# Mutating a minibinder against a 3-hydroxyisobutyryl-CoA hydrolase

Target, 3-hydroxyisobutyryl-CoA hydrolase from Polynucleobacter: MSDEILFEKKSGLGLITLNRPKALNALNYSMIKLLHQTLKIWADDSEVLAVLIQGEGEKAFCAGGDIRSIYESITSGGDEHAHFFRDEYALNEYIYTYPKPYIALMNGYVMGGGMGISQGAGFRVATERSKISMPEVVIGYFPDVGASHFLSKCPGSIGEYLALTGVTLDAEDAFYANLVDWILPAEKIGNFIEQLQNLQGDISASSQVVDILHSLGGRNTPINAALAEKHPLIDSIFSLPRVEQVIAKLEQVAPNGPAWLAETTELMKKRSPIAMVGALETIHRGKHLSISECFGMELALSARWIEVGDFVEGIRALIIDKDNSPQWAYTLPELNEQKVQSLFPLLSKY

Starting binder, 86 residues: SKEEIKKELLKIAEELLDFAVSYPQVKKVILFYPVVPAGSPPKGEIIIFIHKKNGERIKIEGTIKFDEDVEENIEKIKEEIKKKLS

Co-folded model of the target and the binder:
């Protein structure tokens, strides 16, 4: 069989390699199913002490999902995309509760679905090559795959900033944002994997992973992050409760502020209004939900966004036709509070 | 039609919410009702989170298949709620 995802047991290490380097290791449905199935098998396998997941090549860990197949499924009137999201989110949730050390080696691009298979890891290990983002609003979608949980846990309003802009973080900024746990030199990856094959079964596997990371120059302490300098302005702007207020505040302060404010303003004006409004609401709600409840919300939204959102148009304009001229369904003023609430198929009662 | 399916799923979701919250050991119920995009056969998903007064949390999932006996689908979900709350 063609091996788009490789599984190896190496002396106590369960090694997983995403193997679609020409597609930046994007996840397709088969890879999601095999990954989930293998993780379940290895959870009960006494020969597996820890699991490491990596991407083949030097460019990407995983740059998302198979967007073309999702588009084709939607436009043909099929339902494969619904199975894709349901099973992807089940996998993402399972990783949060994995009973053994799960090490995500986030080397290179880590985007969208790539964040989904890394953020539940007990060891989120970045390198100086890491390029980390949640860019779903760019294509008229919302940050999913657990982002309502992990972006809501970013310091201050950084999660809102990342969700609304889709900006890419390096390893230091991702560490500052609480999206990685360790920064390891990329040149040490080979030694790291080699030493993980020498874990002892009678000692905590997690404590041994920590010791290996430290011995190879891995860092789990703060360093200078450019994002830290932006943080006070991010909080003053992205703490506002509505997207139109965020944009208005950006327009007010950008002319006399640092250049990145004007750049952010122009980026947000090009984003799908319904995608931004939904992304912001998703993070706000996620602050009050468990991880499992966050995945329930995101699954419900995935169905709604295909029907009433800008997801199909965003994929068409930016991925399929590449005309970069999406025709968004709504203007921001058209998205009143009643419209926004109708996007969230959620009931609660005490 | 899609709108008819959405309205029916909402009614089912409200029924299941009321059923779950009627148990005295239940503190809170959160229910999500994603609608699977149009296709054949049409269906809806129900995801229920029950917070018990003792701090325990329960998750229940179910599917409503509109090309089947919907009442049987509803009863299966109610039986799972009953089982996990007993």
């Amino acid at each position: 069989m063609s091996d788009e995802i490789l599984f190896e047991k190496k002396s106590g290490l369960g090694l997983i390699t995403l193997n679609r380097p020409k597609a930046l290791n994007a996840l397709n449905y088969s890879m999601i199913k095999l990954l989930h199935q293998t993780l379940k098998i290895w959870a009960d396998d006494s020969e597996v002490l820890a699991v490491l997941i990596q991407g083949e090549g030097e460019k990407a860990f995983c740059a998302g999902g198979d967007i073309r197949s999702i588009y084709e499924s939607i436009t043909s009137g099929g339902d494969e995309h619904a199975h894709f999201f349901r099973d992807e989110y089940a996998l993402n949730e399972y990783i949060y509760t994995y009973p053994k050390p799960y090490i995500a080696l986030m080397n290179g691009y880590v985007m969208g679905g790539g964040m989904g298979i890394s953020q539940g890891a007990g060891f989120r290990v970045a390198t100086e090559r890491s390029k980390i983002s949640m860019p779903e609003v760019v294509i008229g979608y919302f940050p999913d795959v657990g982002a309502s949980h992990f972006l809501s846990k970013c310091p201050g309003s950084i999660g809102e900033y990342l969700a609304l802009t889709g900006v890419t973080l390096d390893a230091e900024d991702a560490f500052y944002a609480n999206l990685v746990d360790w920064i390891l030199p990329a040149e040490k990856i080979g030694n790291f994997i080699e030493q993980l094959q020498n874990l002892q079964g009678d000692i905590s596997a997690s404590s041994q992973v920590v010791d290996i990371l430290h011995s190879l120059g891995g860092r789990n302490t703060p360093i200078n992050a450019a994002l830290a300098e932006k943080h006070p302005l991010i909080d003053s702007i992205f703490s506002l409760p509505r997207v139109e207020q965020v944009i208005a505040k950006l327009e007010q302060v950008a002319p006399n502020g640092p250049a990145w404010l004007a750049e952010t303003t122009e980026l947000m004006k090009k984003r799908s209004p319904i995608a931004m409004v939904g992304a912001l609401e998703t993070i706000h709600r996620g602050k009050h939900l468990s991880i499992s409840e966050c995945f329930g919300m995101e699954l419900a939204l995935s169905a709604r966004w295909i029907e009433v959102g800008d997801f199909v148009e965003g994929i068409r304009a930016l991925i399929i036709d590449k005309d970069n001229s999406p025709q968004w369904a709504y203007t921001l003023p058209e998205l009143n509070e009643q419209k926004v609430q109708s996007l969230f198929p959620l009931l609660s009662k005490y | 039609s899609k709108e008819e399916i959405k309205k029916e799923l909402l009614k089912i979701a409200e029924e299941l919410l009321d059923f779950a919250v009627s148990y005295p050991q239940v503190k809170k119920v959160i229910l999500f009702y994603p609608v699977v995009p149009a296709g054949s056969p049409p269906k809806g998903e129900i995801i229920i989170f029950i917070h018990k007064k003792n701090g325990e949390r329960i998750k229940i999932e179910g599917t409503i298949k509109f090309d089947e006996d919907v009442e049987e689908n509803i009863e299966k979900i109610k039986e799972e709620i009953k089982k996990k709350l007993s």

The site combined the target's C-terminal stretch, P345 to Y350, with a helix running from about S292 to E307. The binder's first strand paired with that stretch through backbone hydrogen bonds, while its first helix packed against target L347 to Y350. Binder F32, P34 and F49 rested on the target helix, and H51 and R57 met target E293.

All structures and binding changes here came from computation, not from experiment. Each mutant was built on and compared with the current lead, initially the starting binder.

## 1. L10M + E14D + P37V

In the binder's first helix, L10 packed against target L347 and E14 grazed it, while loop residue P37 brushed target A82. Predicted binding was unchanged, and the mutations were not kept. M10 preserved the packing, D14 formed a salt bridge with target K349, and V37 skimmed target D79 and H83. Small gains and losses elsewhere, including the loss of binder P34's contact with target A300, may have balanced out.

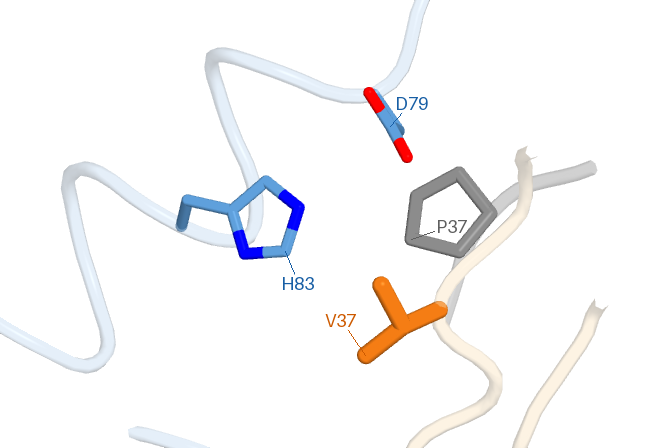
P37V near target D79 and H83, with the old binder laid onto the new pose; close-ups show old side chains in gray, new ones in orange and target residues in blue. Only one of the repeated predictions is pictured each time, with dashes for its possible hydrogen bonds; some don't hold up in repeat predictions, and the text doesn't count them.

## 2. P34F

P34, in the binder's first strand, rested on target A300. The mutant was predicted to bind far better and became the current lead. F34 spread across target L299, A300 and A303. The ring probably covered a hydrophobic patch that proline had only partly reached, and removing proline may also have suited the strand.

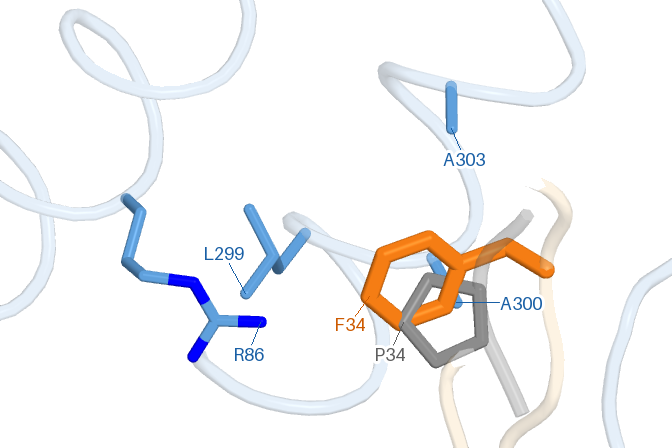
P34F with target R86, L299, A300 and A303.

## 3. D18E

D18, in the binder's first helix, formed a salt bridge with target K349. The mutation made no real difference to predicted binding and was dropped. E18 retained the bridge and added some packing on the lysine, so either length of acidic side chain seemed adequate.

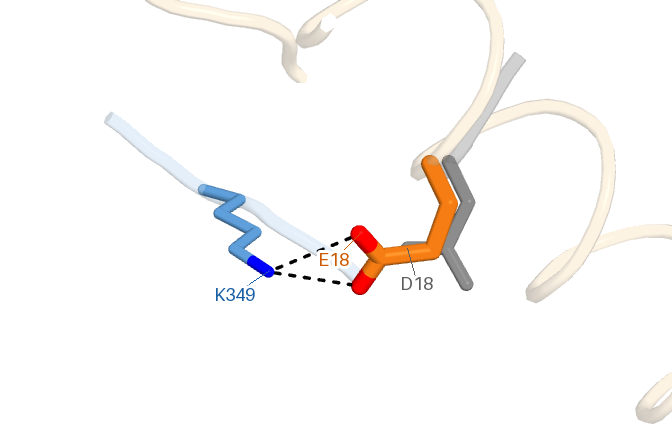
D18E beside target K349.

## 4. L31R + A38L

Binder L31 made a backbone hydrogen bond to target L347, and loop residue A38 lay lightly against target G77 to D79. Predicted binding was greatly reduced, so the current lead stayed. No reliable bound arrangement emerged, leaving no new contacts to inspect. A charge in the middle of the pairing strand could have disturbed the fold or interface, although A38L may have contributed.

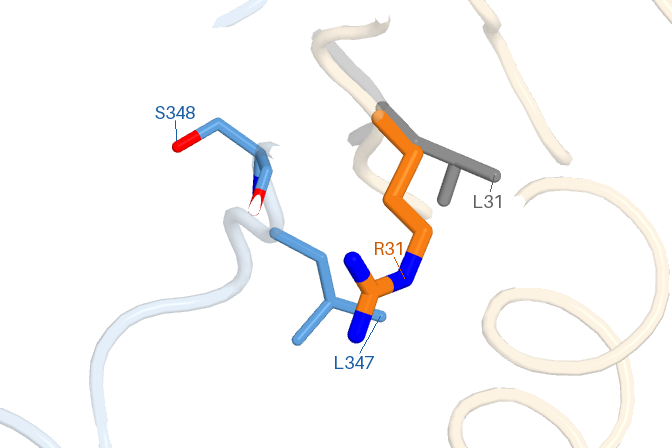
L31R near target L347 and S348, with the mutant laid onto the earlier design's pose.

## 5. K27E + K65Q

K27, in the binder's first strand, only brushed target Y350, and loop residue K65 had no lasting target contact. This pair was expected to help, and it became the current lead. E27 and Q65 stayed just as peripheral, so contacts did not explain the gain. Less positive charge on the binder was one possible cause.

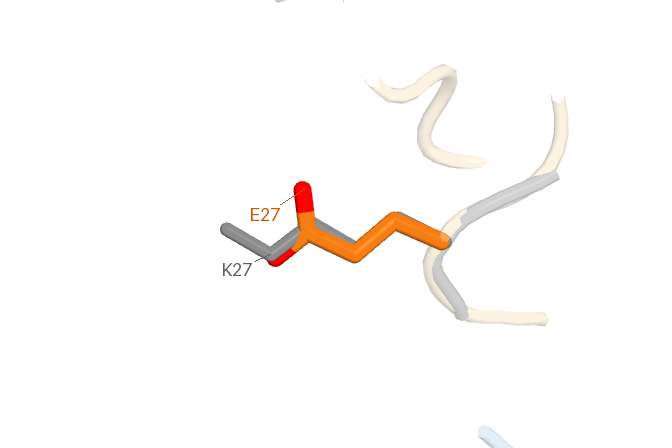
K27E, with no target residue near enough to draw.

## 6. K6E

K6, in the binder's first helix, packed against target E307 and formed a salt bridge with it. Predicted binding stayed about level, and K6 was retained. E6 paired with target R304 instead. With both charges available on the target helix, the reversal apparently traded one bridge for a comparable one.

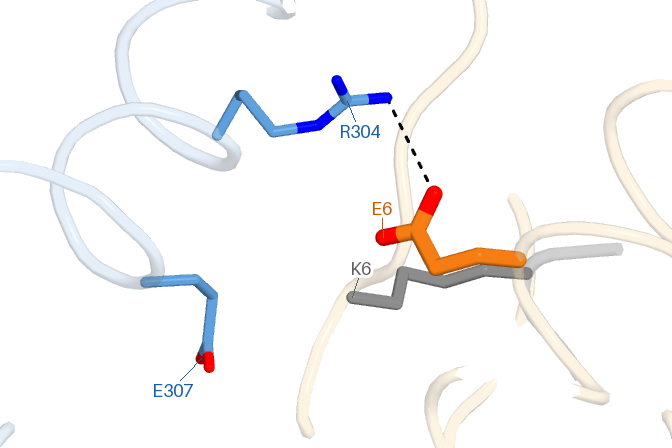
K6E with target R304 and E307.

## 7. V21K + A38R + R57K

Binder V21 packed on target K349 and Y350, A38 grazed target D79, and R57, in the third strand, formed a salt bridge with target E293. The mutant was predicted to bind much worse and was discarded. K21 kept its contacts and R38 packed on D79, but K57 lost the bridge and only skimmed target S290. Binder K28 also lost a hydrogen bond to Y350. The missing bridge and a new positive charge beside K349 were both plausible costs.

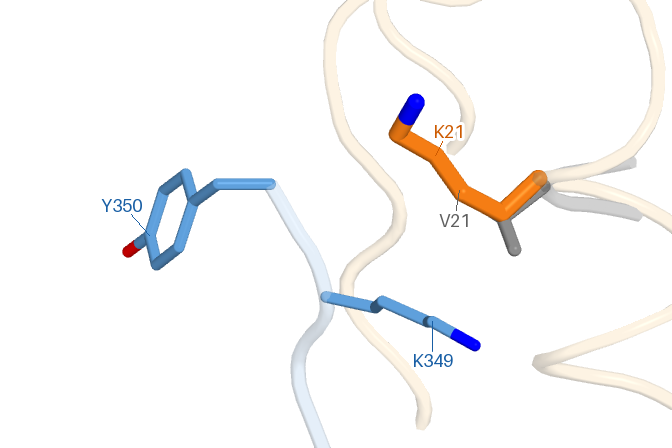
V21K beside target K349 and Y350.

## 8. K6L + L31D + P37V

Binder K6 paired with target E307, L31 bonded to the backbone of target L347, and P37 lightly touched target G78, D79 and H81. Together the mutations were expected to hurt severely, and none was kept. The model could not place the binder with confidence. As in mutant 4, a charge had replaced L31, suggesting a need for a hydrophobic residue there, though neither mutant isolated that change.

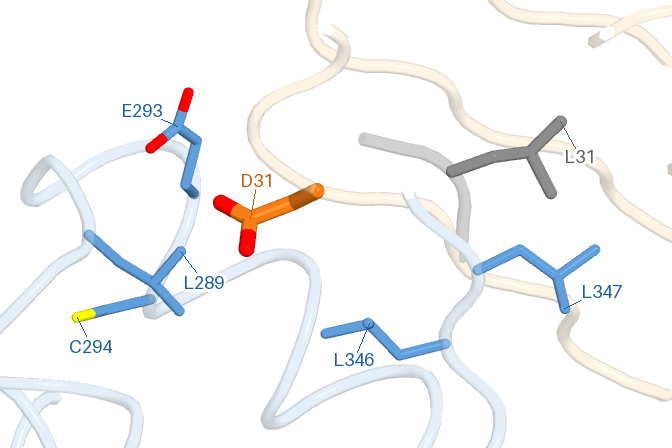
L31D near target L289, E293, C294, L346 and L347, with the mutant laid onto the earlier design's pose.

## 9. F49Y + H51I + Q65Y

In the binder's second strand, F49 packed on target S292 and E293, and H51 hydrogen-bonded to E293. Q65 made no stable contact. Predicted binding was sharply reduced, and the current lead stood. Y49 kept the packing and added a hydrogen bond to the S292 backbone, while Y65 remained out of contact. I51 could not hydrogen-bond to E293 and hardly reached it; depriving that carboxylate of a partner may have outweighed the new bond.

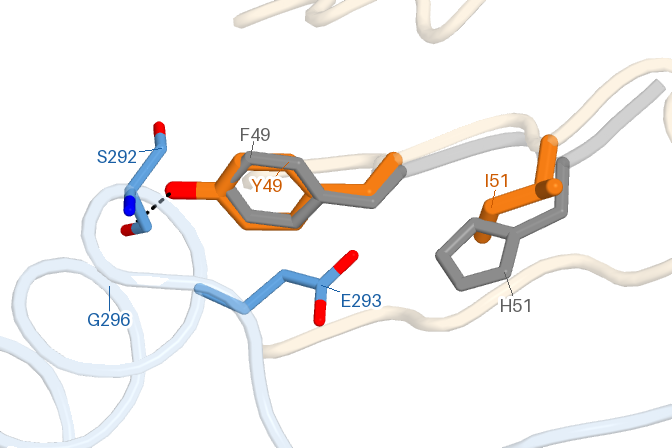
F49Y and H51I with target S292, E293 and G296.

## 10. L17F + I47F

L17, in the binder's first helix, packed along target L347, S348 and K349, while I47, in the second strand, grazed target G296 and L299. This mutant was predicted to bind worse and was set aside. F47 packed on both helix residues, but F17 no longer reached S348. Binder L10 lost target L347, V21 lost target Y350, and the salt bridge from D18 disappeared. The added bulk may have nudged the binder's helix off the target's tail.

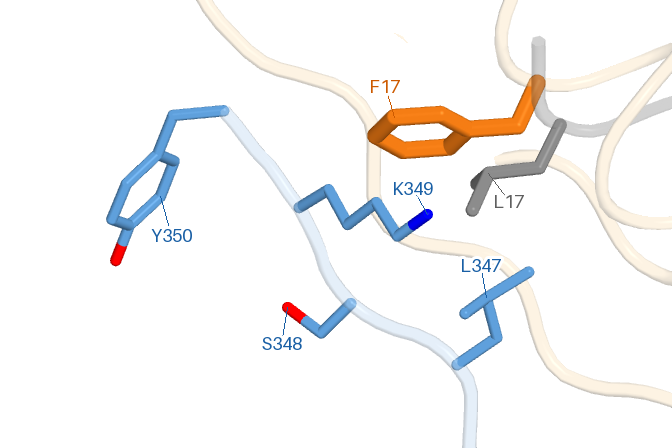
L17F with target L347, S348, K349 and Y350.

## 11. D18Y + I30L + I47V

Binder D18 paired with target K349, I30 packed on target L346 from the first strand, and I47 lightly touched the target helix. The combination greatly reduced predicted binding and was not carried forward. The binder shifted position, and none of the new residues held a consistent target contact. Losing both the acidic partner for K349 and a strand-favoring isoleucine may have loosened the original arrangement.

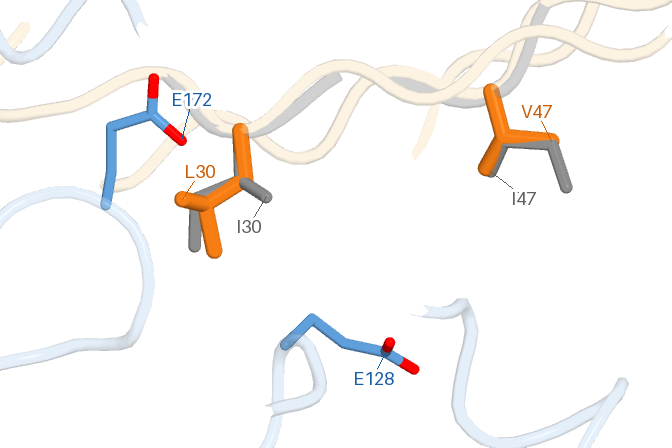
I30L and I47V with target E128 and E172, the old binder laid onto the new pose.

## 12. V29K + A38E

V29, in the binder's first strand, shared a backbone hydrogen bond with target K349, and A38 brushed target D79. The pair was expected to hurt badly, so the current lead remained. No dependable complex was obtained. Each mutation put a charge near a like charge on the target, and V29K also removed a hydrophobic strand residue; any of these could have mattered.

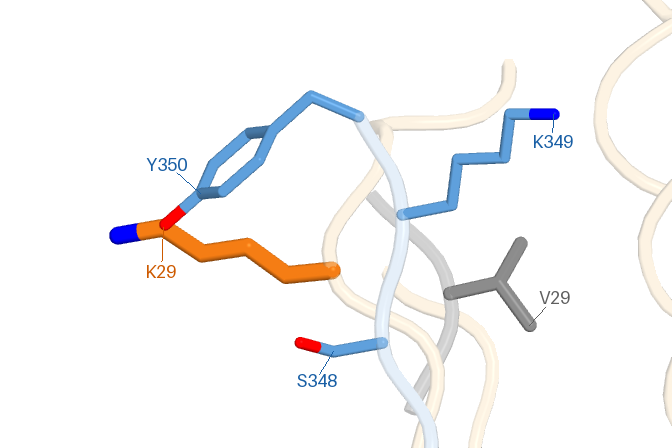
V29K near target S348, K349 and Y350, with the mutant laid onto the earlier design's pose.

## 13. F32Y + Y33P

Binder F32 packed on target E293, G296, M297 and L346. Its neighbor Y33 bonded to the backbone of target P345 and packed along P345 to L347. Predicted binding was reduced, and both mutations were dropped. Y32 kept most of its packing and hydrogen-bonded to the E293 backbone, but P33 retained only packing on P345. Proline lacks a backbone NH, so shortened strand pairing, along with the lost aromatic ring, was the likely cost.

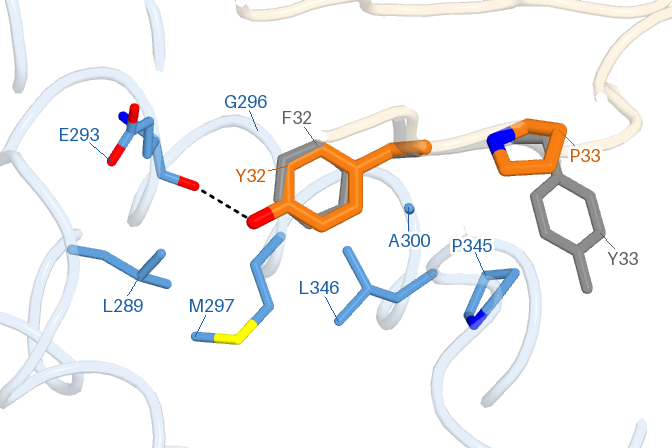
F32Y and Y33P with target L289, E293, G296, M297, A300, P345 and L346.

## 14. F34L

Binder F34 covered target L299, A300 and A303. Predicted binding was essentially unchanged, and F34 stayed in the current lead. L34 reached the same residues, suggesting that this patch needed a sizeable hydrophobic side chain but not necessarily an aromatic one.

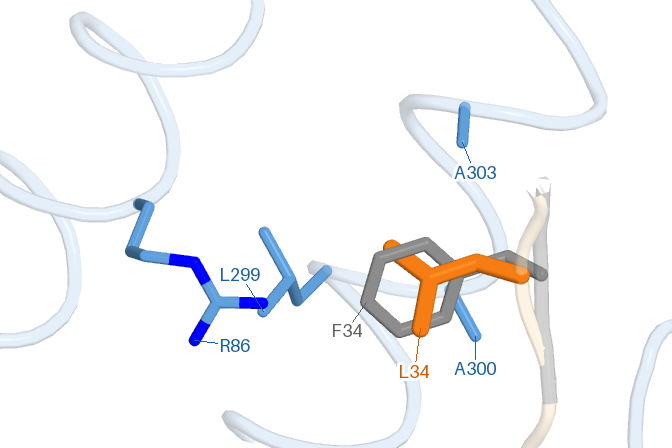
F34L with target R86, L299, A300 and A303.

## 15. A38R + I47Y

Binder A38 made light contact with target D79, as did I47 with target G296 and L299. The mutant was predicted to bind worse and was not adopted. R38 and Y47 both packed more fully on those same residues, so the contacts offered no explanation. As in mutant 10, an aromatic residue at 47 accompanied a setback, though it was never tested alone.

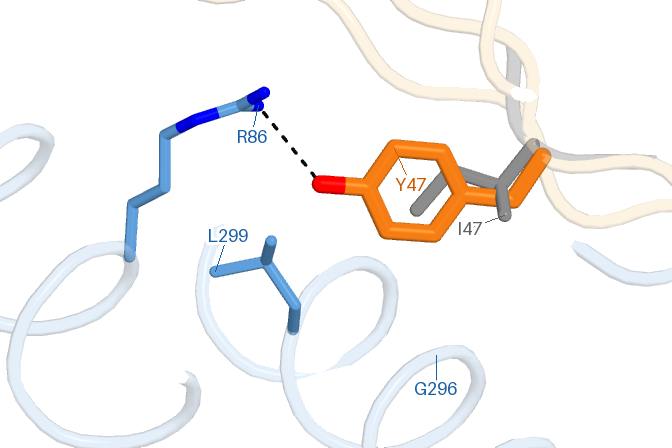
I47Y with target R86, G296 and L299.

## 16. V29N

Binder V29 paired through its backbone with target K349. This single mutation strongly reduced predicted binding and was discarded. The binder had no trustworthy placement on the target. Asparagine can make the same backbone bond, so the loss probably reflected valine's hydrophobicity and strand preference, which would fit the V29K mutant too.

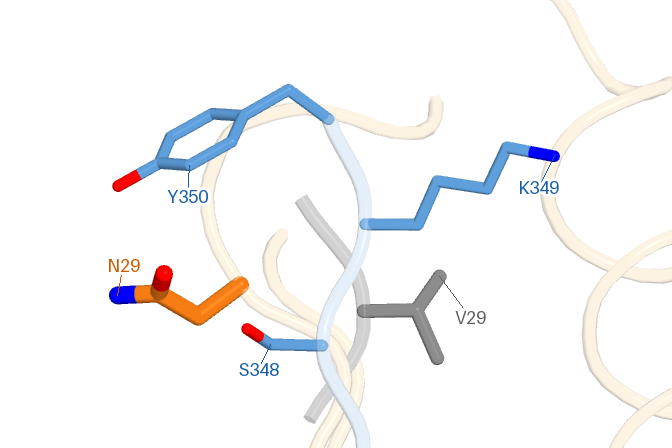
V29N near target S348, K349 and Y350, with the mutant laid onto the earlier design's pose.

## 17. K6E + V36E + P37Y

Binder K6 paired with target E307, V36 at the end of the first strand grazed target A82, and P37 brushed target G78, D79 and H81. Predicted binding was improved, making this mutant the current lead. E6 bridged to target R304, E36 still only grazed A82, Y37 packed on E307, and binder A38 settled against D79. Since K6E alone had been neutral, the gain probably involved the other mutations, perhaps through the new packing around the loop.

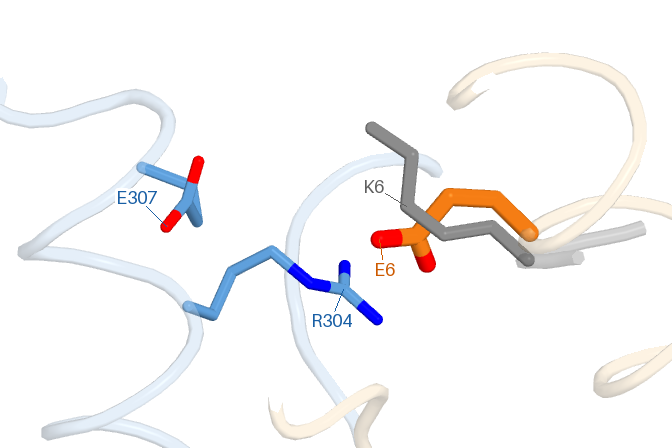
K6E with target R304 and E307.

## The final design

Mutant 17 was the best design overall and was predicted to bind far better than the start. It carried K6E + K27E + P34F + V36E + P37Y + K65Q. In its confidently modelled interface, binder K2 supplied a salt bridge to target E307.

Final sequence: SKEEIEKELLKIAEELLDFAVSYPQVEKVILFYFVEYAGSPPKGEIIIFIHKKNGERIKIEGTIQFDEDVEENIEKIKEEIKKKLS

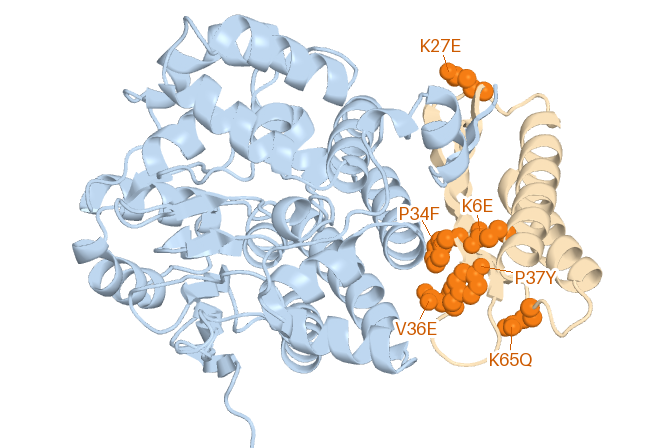
The final complex, with the target in pale blue, the binder in pale orange and side chains that differ from the start as orange spheres.

## What the target wanted from a binder

The predictions favored an intact strand pairing between binder 29, 31 and 33 and target K349, L347 and P345. Hydrophobic, strand-forming residues suited this stretch: valine at 29, isoleucine at 30, leucine at 31 and aromatics at 32 and 33. The clearest gain came from a large hydrophobic residue at binder 34, phenylalanine or leucine, covering target L299, A300 and A303.

Around that core, the favored designs kept aliphatic residues at binder 10, 17 and 21 against the target's tail, an acid at 18 for target K349, and F49, H51 and R57 around target E293. Binder 6 accepted either charge, and tyrosine at 37 belonged to a favorable combination.

The predictions argued most directly against asparagine at binder 29. On evidence from combined mutations only, they also disfavored charges at 29 or 31, proline at 33, aromatics at 17 or 47, larger residues at 38, and removing the polar partners of target E293 or K349.